The target is an isochorismatase family protein from Priestia.

Target sequence: MYKNVKIFRKNKETENHLKENKIEKVVIVGLTTPHYVSTFTRMSDNLGFETYLVSDATAAFAIKGADHAYYPAEQIHTVSLATLDNEFAKVLTTEELIKKLNLTEAIQSY

Starting binder: KILLIFADDDGNYYILEFENPATFILYLYAEILKKKDPEEVKKIIKEIVKELDKNKDDDKADEIIEKAFKKFLNQ

A model of the two together, with the target as the first chain:
């Protein structure tokens, strides 16, 4: 079986791929925690996948709110994770995820 | 099956479907975030996408991604 990396550039293509390939677990990383990370996390859970969100492999930018207050990146990140944890995903660190999914052997081979 | 999904702030999703190296790439991505601010990570992701678009060979995608992250970590 060939190792595959597939690139999907739109939510529709991603959704179709996940449904068509008997995927059970989805691990989400990337940018930004309050925007597309959140969107895809919610979508993955709504489609019925066991969804994991990696806290140390996601990040946010600082945001100026409608109240003109400045919200630091770490605050945006932490609050975004809080809105998703146990509701749409299990939020874990990279190390916790590797242990939970028993992936330690794969890492050692690199 | 386990998939690793990169989300970027342009609305793109990049799915890595591996048997073996997904955990390596996840771990490498987390190491980059610990050392860099999100703007630098965004540049790396865009470089990876550019290289993947240039090389339409899915068989080489893992190598391209791994090389890009290793290059960035050595800065």
């Amino acid at each position: 079986m060939y190792k595959n990396v597939k690139i999907f550039r739109k939510n529709k293509e991603t959704e179709n791929h996940l449904k068509e390939n008997k995927i059970e677990k989805v691990v989400i990383v990337g940018l930004t925690t309050p925007h597309y990370v959140s969107t895809f996390t919610r979508m993955s859970d709504n489609l019925g996948f066991e969804t994991y969100l990696v806290s140390d492999a996601t990040a946010a930018f600082a945001i100026k709110g409608a109240d003109h207050a400045y919200y630091p990146a770490e605050q945006i990140h932490t609050v975004s994770l809080a809105t998703l944890d146990n509701e749409f995903a299990k939020v874990l660190t990279t190390e916790e995820l590797i242990k939970k999914l028993n992936l330690t052997e794969a890492i050692q081979s690199y | 099956k386990i998939l690793l999904i990169f989300a970027d702030d342009d609305g793109n999703y990049y799915i890595l479907e591996f048997e073996n190296p997904a955990t390596f790439i996840l771990y490498l991505y987390a190491e980059i975030l610990k050392k860099k601010d999100p703007e630098e990570v965004k540049k790396i992701i865009k470089e990876i996408v550019k290289e993947l678009d240039k090389n339409k060979d899915d068989d080489k995608a893992d190598e391209i991604i791994e090389k890009a992250f290793k290059k960035f970590l050595n800065q």

Every structure and every effect on binding described here is a computer prediction, not a measurement.

What happens with Glu66His, in the binder's third helix?

Prediction: The variant ties with the start in silico and is not kept. Neither binder is placed reliably on the target, so there are no contacts to interpret.

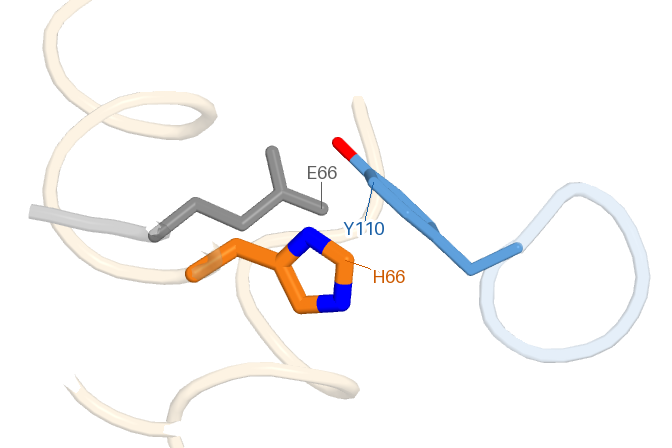
Glu66His near target Tyr110, with the old side chain in gray, the new one in orange and the target in blue. The close-ups each come from a single predicted structure, whose polar contacts are dashed; the text goes by what most predictions agree on, which may be fewer bonds.

What about Phe24Trp and Tyr27Glu, both in the first helix?

Prediction: They make no real difference, and the start remains the working design. Enlarging one aromatic ring and exchanging another for an acid leaves the binding mode unresolved.

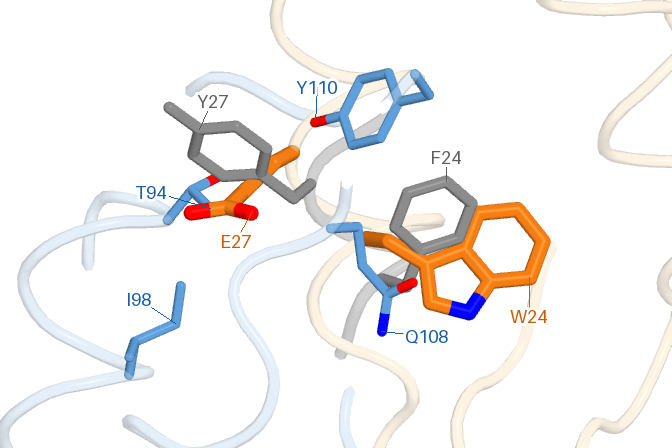
Phe24Trp and Tyr27Glu with target Thr94, Ile98, Gln108 and Tyr110.

How does the first strand take Leu4Arg?

Prediction: This replacement underperforms in silico and is dropped. A long, charged side chain may suit this position less than a hydrophobic one, but neither complex is certain enough to show why.

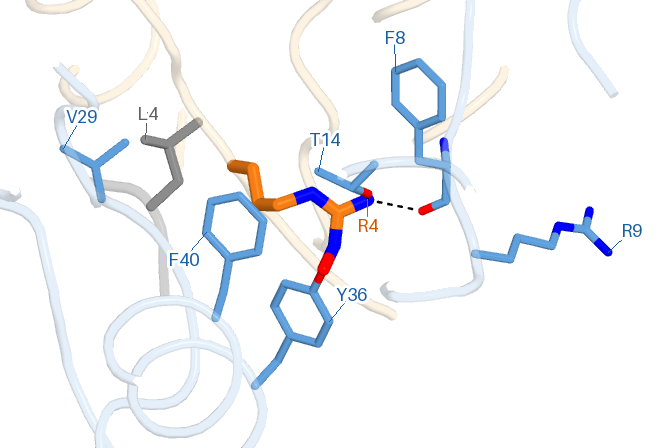
Leu4Arg, with the old binder laid onto the new pose, among target Phe8, Arg9, Val29, Tyr36 and Phe40.

What comes of Tyr27Leu in the first helix, with Asp53Glu in the second?

Prediction: The pair outperforms the start in silico and becomes the working design. A well-defined complex now appears. Binder Leu27 nestles against target Thr94, Ile98 and Ile107, a largely nonpolar patch that plausibly suits leucine better than a bulkier tyrosine or a charged glutamate. Binder Glu53, one carbon longer than aspartate, forms a salt bridge with target Arg9. Either replacement could be responsible.

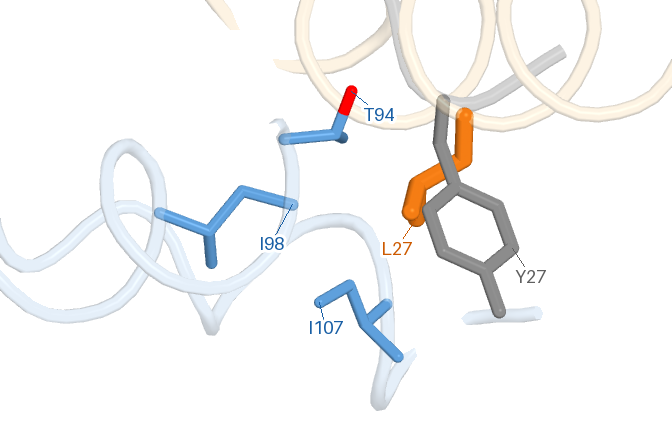
Tyr27Leu with target Thr94, Ile98 and Ile107.

How do Ile2Ala in the first strand and Glu66Asp in the third helix fare?

Prediction: They underperform the working design by a wide margin in silico and are discarded. Binder Ile2 lies against target Lys25 and Leu101, while binder Glu66 only grazes target Tyr110. With both side chains shortened, the binder's placement becomes uncertain, and this step cannot separate their effects.

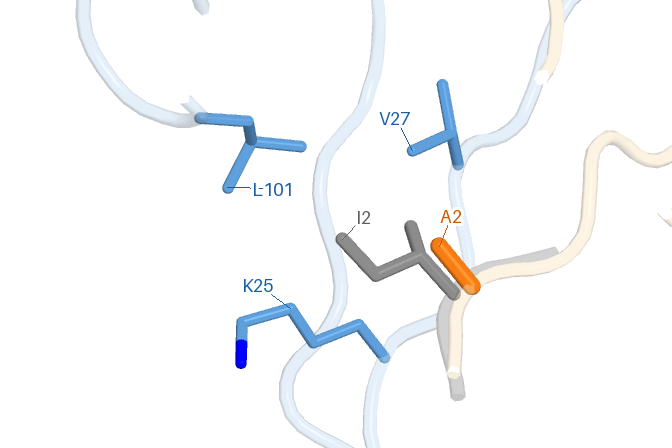
Ile2Ala with target Lys25, Val27 and Leu101.

What do Ile5Lys in the first strand and Asp57Pro in a loop do?

Prediction: This variant underperforms badly in silico and is set aside. Binder Ile5 makes backbone hydrogen bonds with target Val27 and Val29 and rests against target Ile28 and Phe40, whereas binder Asp57 has no lasting contact. Afterward, no dependable complex remains. A charge in that greasy spot is a likely cause, though proline could also strain the loop.

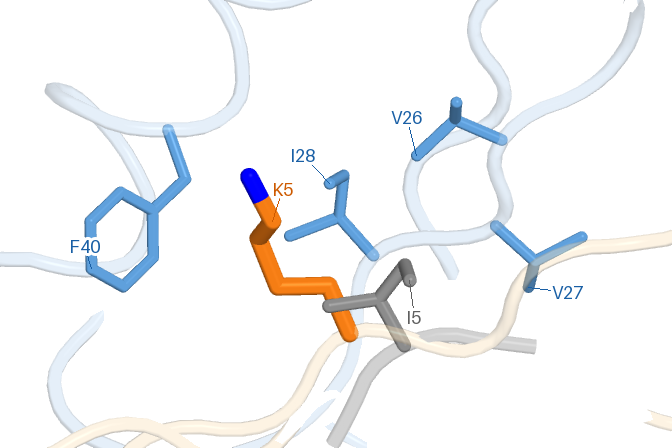
Ile5Lys with target Val26, Val27, Ile28 and Phe40.

What does Glu66Asp do on its own?

Prediction: It greatly underperforms in silico, so glutamate stays. The charge is unchanged, yet the defined binding mode disappears, which a faint contact with target Tyr110 does not explain. Since this replacement alone is so costly, the earlier paired loss cannot be pinned on Ile2Ala.

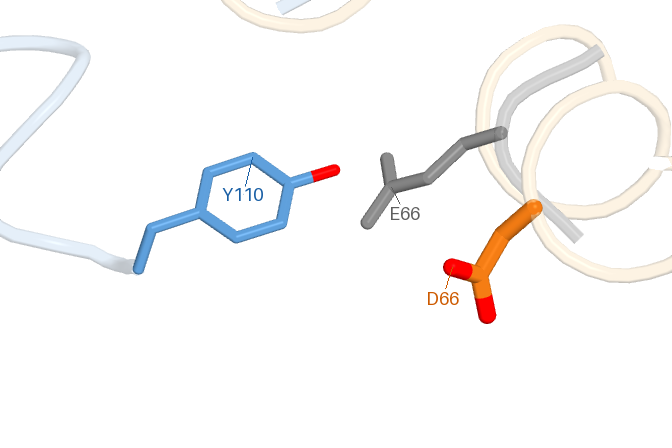
Glu66Asp beside target Tyr110.

What follows from Leu3Met in the first strand and Glu39Ile in the second helix?

Prediction: The result is level with the working design in silico, and neither is kept. Binder Met3 preserves the backbone hydrogen bonds to target Lys25 and Val27 and the contact with target Ile23, and also reaches target Leu18. Binder residue 39 meets target Phe61 either way. Some contacts vanish elsewhere, including binder Glu53's salt bridge, which may therefore be dispensable.

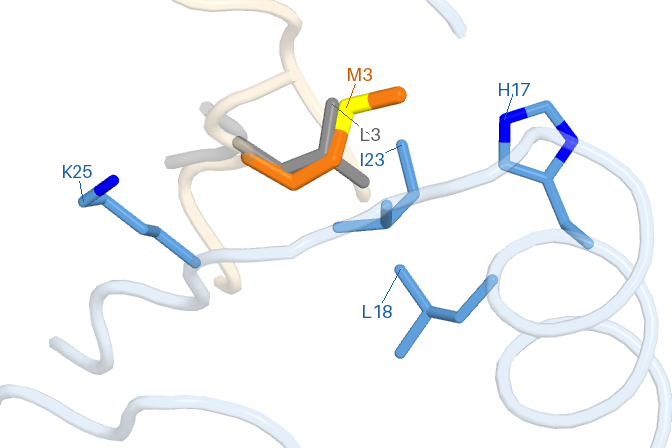
Leu3Met with target His17, Leu18, Ile23 and Lys25.

And Asp9Ala, in the loop after the first strand?

Prediction: Alanine outperforms aspartate in silico and joins the working design. Binder Asp9 only skims target Leu31, Thr32, Tyr36 and Phe61, while Ala9 settles against that phenylalanine. Removing a charge from mostly nonpolar surroundings probably makes close approach easier. Binder Pro38 and Val41 gain contacts with target Ala60 and Leu31, respectively, although binder Tyr29 and Ile65 lose theirs with target Val29 and Val5.

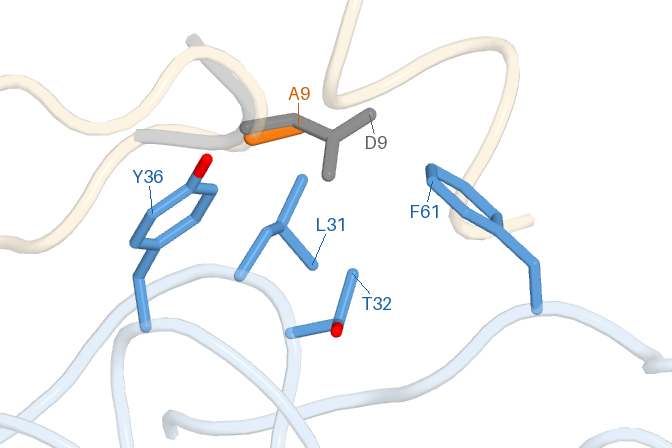
Asp9Ala with target Leu31, Thr32, Tyr36 and Phe61.

Where do Ala7Trp in the first strand and Glu39Val in the second helix lead?

Prediction: The pair underperforms severely in silico and is dropped. Binder Ala7 sits against target Tyr36 and Val37, its backbone hydrogen-bonded to target Val29 and Leu31, and binder Glu39 touches target Phe61. The variant has no clear placement. Tryptophan may be too large to let the strands pair, though valine's share is unknown.

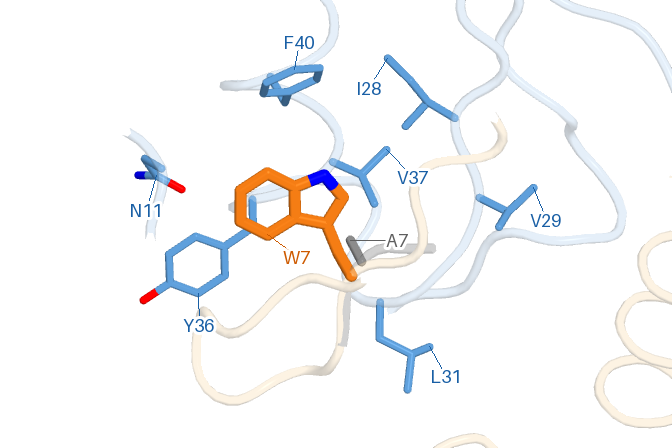
Ala7Trp with target Val29, Leu31, Tyr36, Val37 and Phe40.

What is the effect of Ile2Gln in the first strand with Ala30Tyr in the first helix?

Prediction: In silico, they underperform by a long way, and neither is retained. Binder Ile2 contacts target Lys25 and Leu101, and binder Ala30 contacts target Thr94, but the new complex is too uncertain to read. Added polarity at one site or added bulk at the other could be the cause.

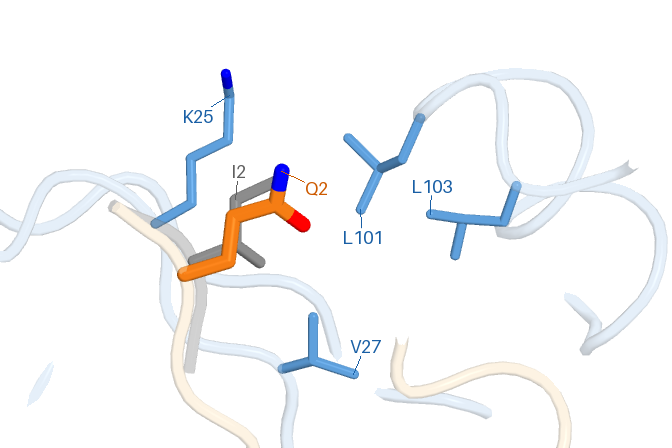
Ile2Gln with target Lys25, Val27, Leu101 and Leu103.

How about Asp10Lys in the loop between the strands, plus Asn20Leu in the first helix?

Prediction: This step underperforms sharply in silico and is rejected. Binder Asp10 and Asn20 merely brush target Tyr36 and Ile107, respectively. Reversing one's charge and making the other hydrophobic leaves no reliable binding mode, a loss these light contacts do not account for.

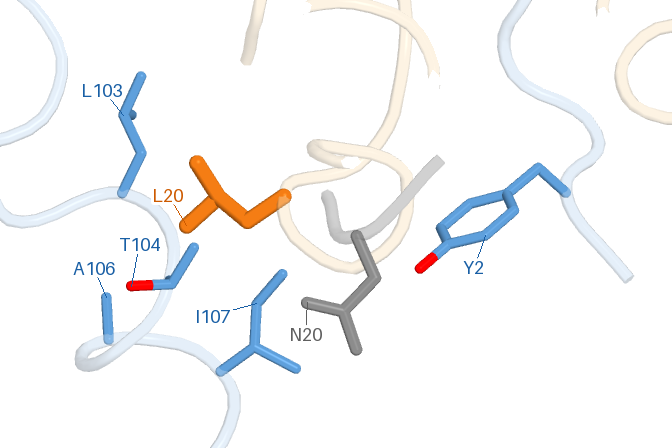
Asn20Leu, with the variant laid onto the earlier design's pose, near target Tyr2, Leu103, Ala106 and Ile107.

What happens with Leu16Ala in the second strand and Val49Ala in the second helix?

Prediction: The two alanines underperform heavily in silico and are not kept. Binder Leu16 leans on target Val5, binder Val49 has no regular target partner, and the variant cannot be placed with confidence. Trimming both may remove an interface contact, loosen the binder's own core, or both.

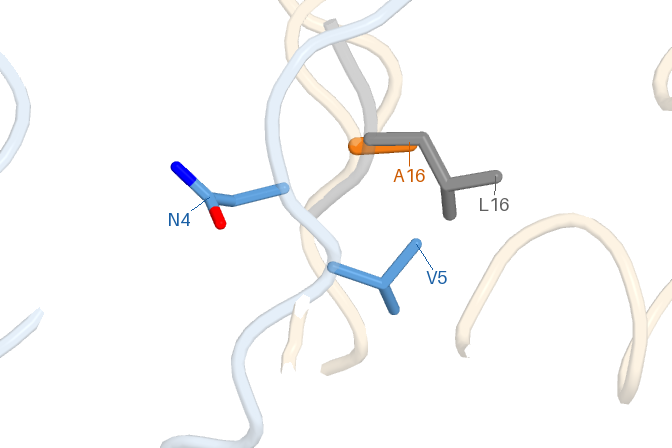
Leu16Ala with target Asn4 and Val5.

How do Leu3Glu in the first strand and Val49Ile in the second helix compare?

Prediction: They roughly match the working design in silico, so it stays as it is. Binder Glu3 retains the backbone bonds to target Lys25 and Val27 and the contact with target Ile23, adding target Leu18. Binder residue 49 still has no steady partner, and binder Val41 loses target Leu31. With methionine and glutamate both tolerated, position 3 seems to contribute mainly through its backbone.

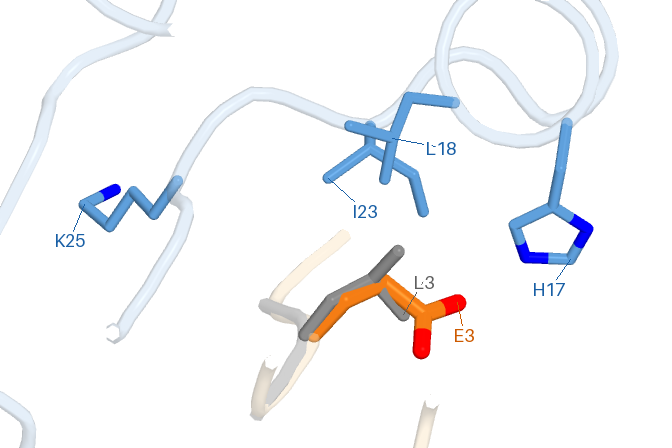
Leu3Glu with target His17, Leu18, Ile23 and Lys25.

What about Phe6Tyr in the first strand alongside Asp59Trp in the third helix?

Prediction: The variant strongly underperforms in silico and is discarded. Binder Phe6 presses against target Val29, while binder Asp59 has only glancing contact with target Met1 and Tyr2. After the replacements, the complex is ill-defined. Burying a hydroxyl beside valine could be costly, but so could the bulky tryptophan.

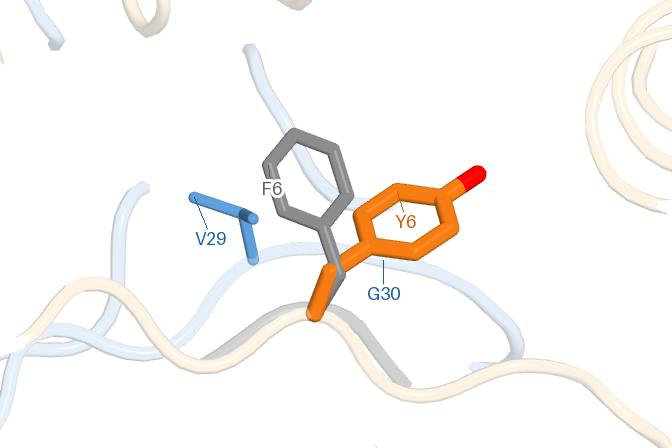
Phe6Tyr with target Val29 and Gly30.

What comes of Thr23Val in the first helix and Val49Lys in the second?

Prediction: Together they outperform the working design in silico, and both are carried forward. Binder residue 23 shifts its contact from target Ile98 to Ile107. Valine has a methyl in place of threonine's hydroxyl, which plausibly suits this hydrophobic patch. Binder Lys49 has no steady target contact but may help indirectly, so the credit cannot be divided.

Elsewhere, binder Phe24 gains target Tyr110, binder Phe18 moves from target Val27 to Leu97, and binder Asp10 makes a backbone hydrogen bond to target Arg9. Binder Pro38 and Val41 let go of target Ala60 and Leu31.

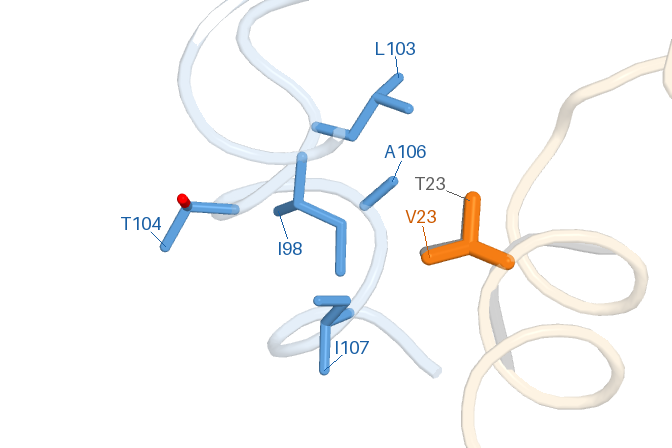
Thr23Val with target Ile98, Leu103, Thr104, Ala106 and Ile107.

How does the loop after the second helix take Asn55Thr?

Prediction: Threonine underperforms in silico, so asparagine stays. Neither holds a contact with the target. Binder Tyr13 stops packing against target Asn11 while binder Val41 regains target Leu31, which suggests an indirect effect without really explaining it.

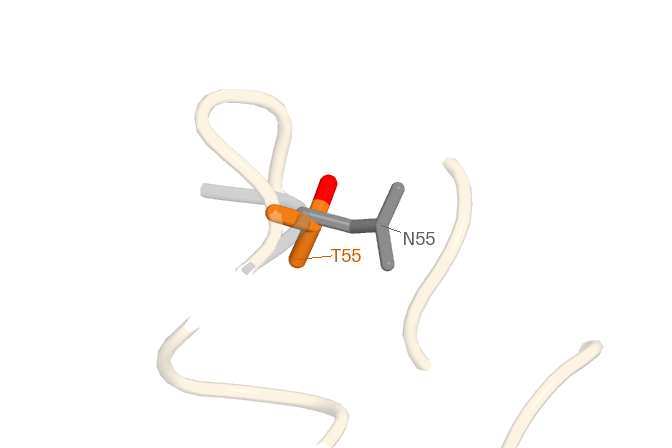
Asn55Thr, with no target residue close enough to be drawn.

What do Ala7Lys in the first strand and Lys42Trp in the second helix do?

Prediction: They underperform by a large margin in silico and are dropped. Binder Lys7 still touches target Tyr36 but loses target Val37 and the backbone bonds to target Val29 and Leu31. Binder Trp42 keeps target Phe61 and adds Leu31, while binder Tyr13 loses its hydrogen bond to the backbone of target Tyr36. Like tryptophan, lysine may be too big for position 7, though neither is tested alone.

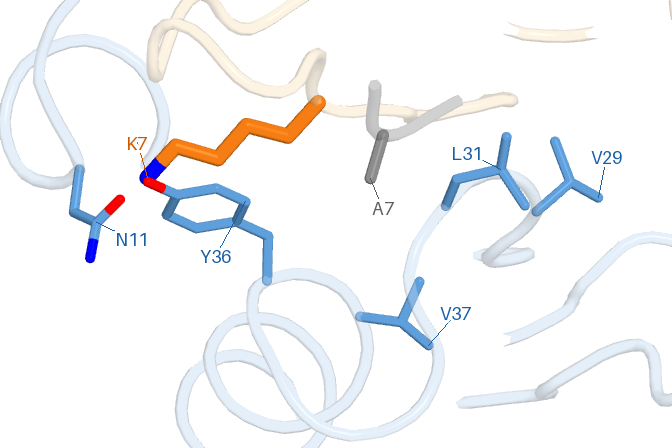
Ala7Lys with target Asn11, Val29, Leu31, Tyr36 and Val37.

The best design overall carries Asp9Ala, Thr23Val, Tyr27Leu, Val49Lys and Asp53Glu. It far outperforms the start in silico, and its interface is predicted with confidence.

Final binder: KILLIFADADGNYYILEFENPAVFILLLYAEILKKKDPEEVKKIIKEIKKELEKNKDDDKADEIIEKAFKKFLNQ

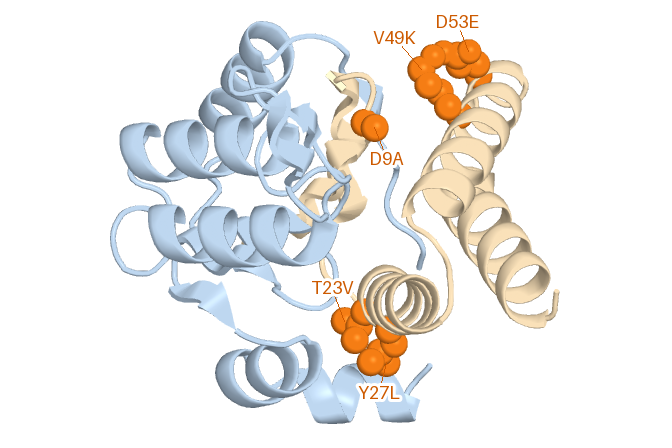
The final complex, with the target in pale blue, the binder in pale orange and the side chains that differ from the start as orange spheres.

So what does this target want? The predictions favor a binder whose strands pair with the target's backbone: binder residues 1, 3, 5 and 7 along target Glu24 to Leu31, and binder Tyr13 and Ile15 with target Phe8 and Lys6. Position 3 accepts varied side chains. The favored designs keep hydrophobic residues at binder positions 2, 4, 5, 6 and 16 and a small alanine at 7, although most of that evidence comes from paired replacements.

The predictions also favor modest aliphatic side chains at binder positions 23 and 27, facing the patch around target Ile98 and Ile107, and alanine over aspartate at 9. Binder Pro38, Glu39 and Lys42 gather around target Phe61, while binder Phe24 and Glu66 meet target Tyr110, the glutamate with a hydrogen bond.

The clearest things to avoid are shortening binder Glu66 to aspartate and putting threonine at 55, along with arginine at 4, which is tested only in the starting design. More tentatively, the predictions argue against a charge at binder position 5 and bulk at 7, where either could disturb the strand pairing.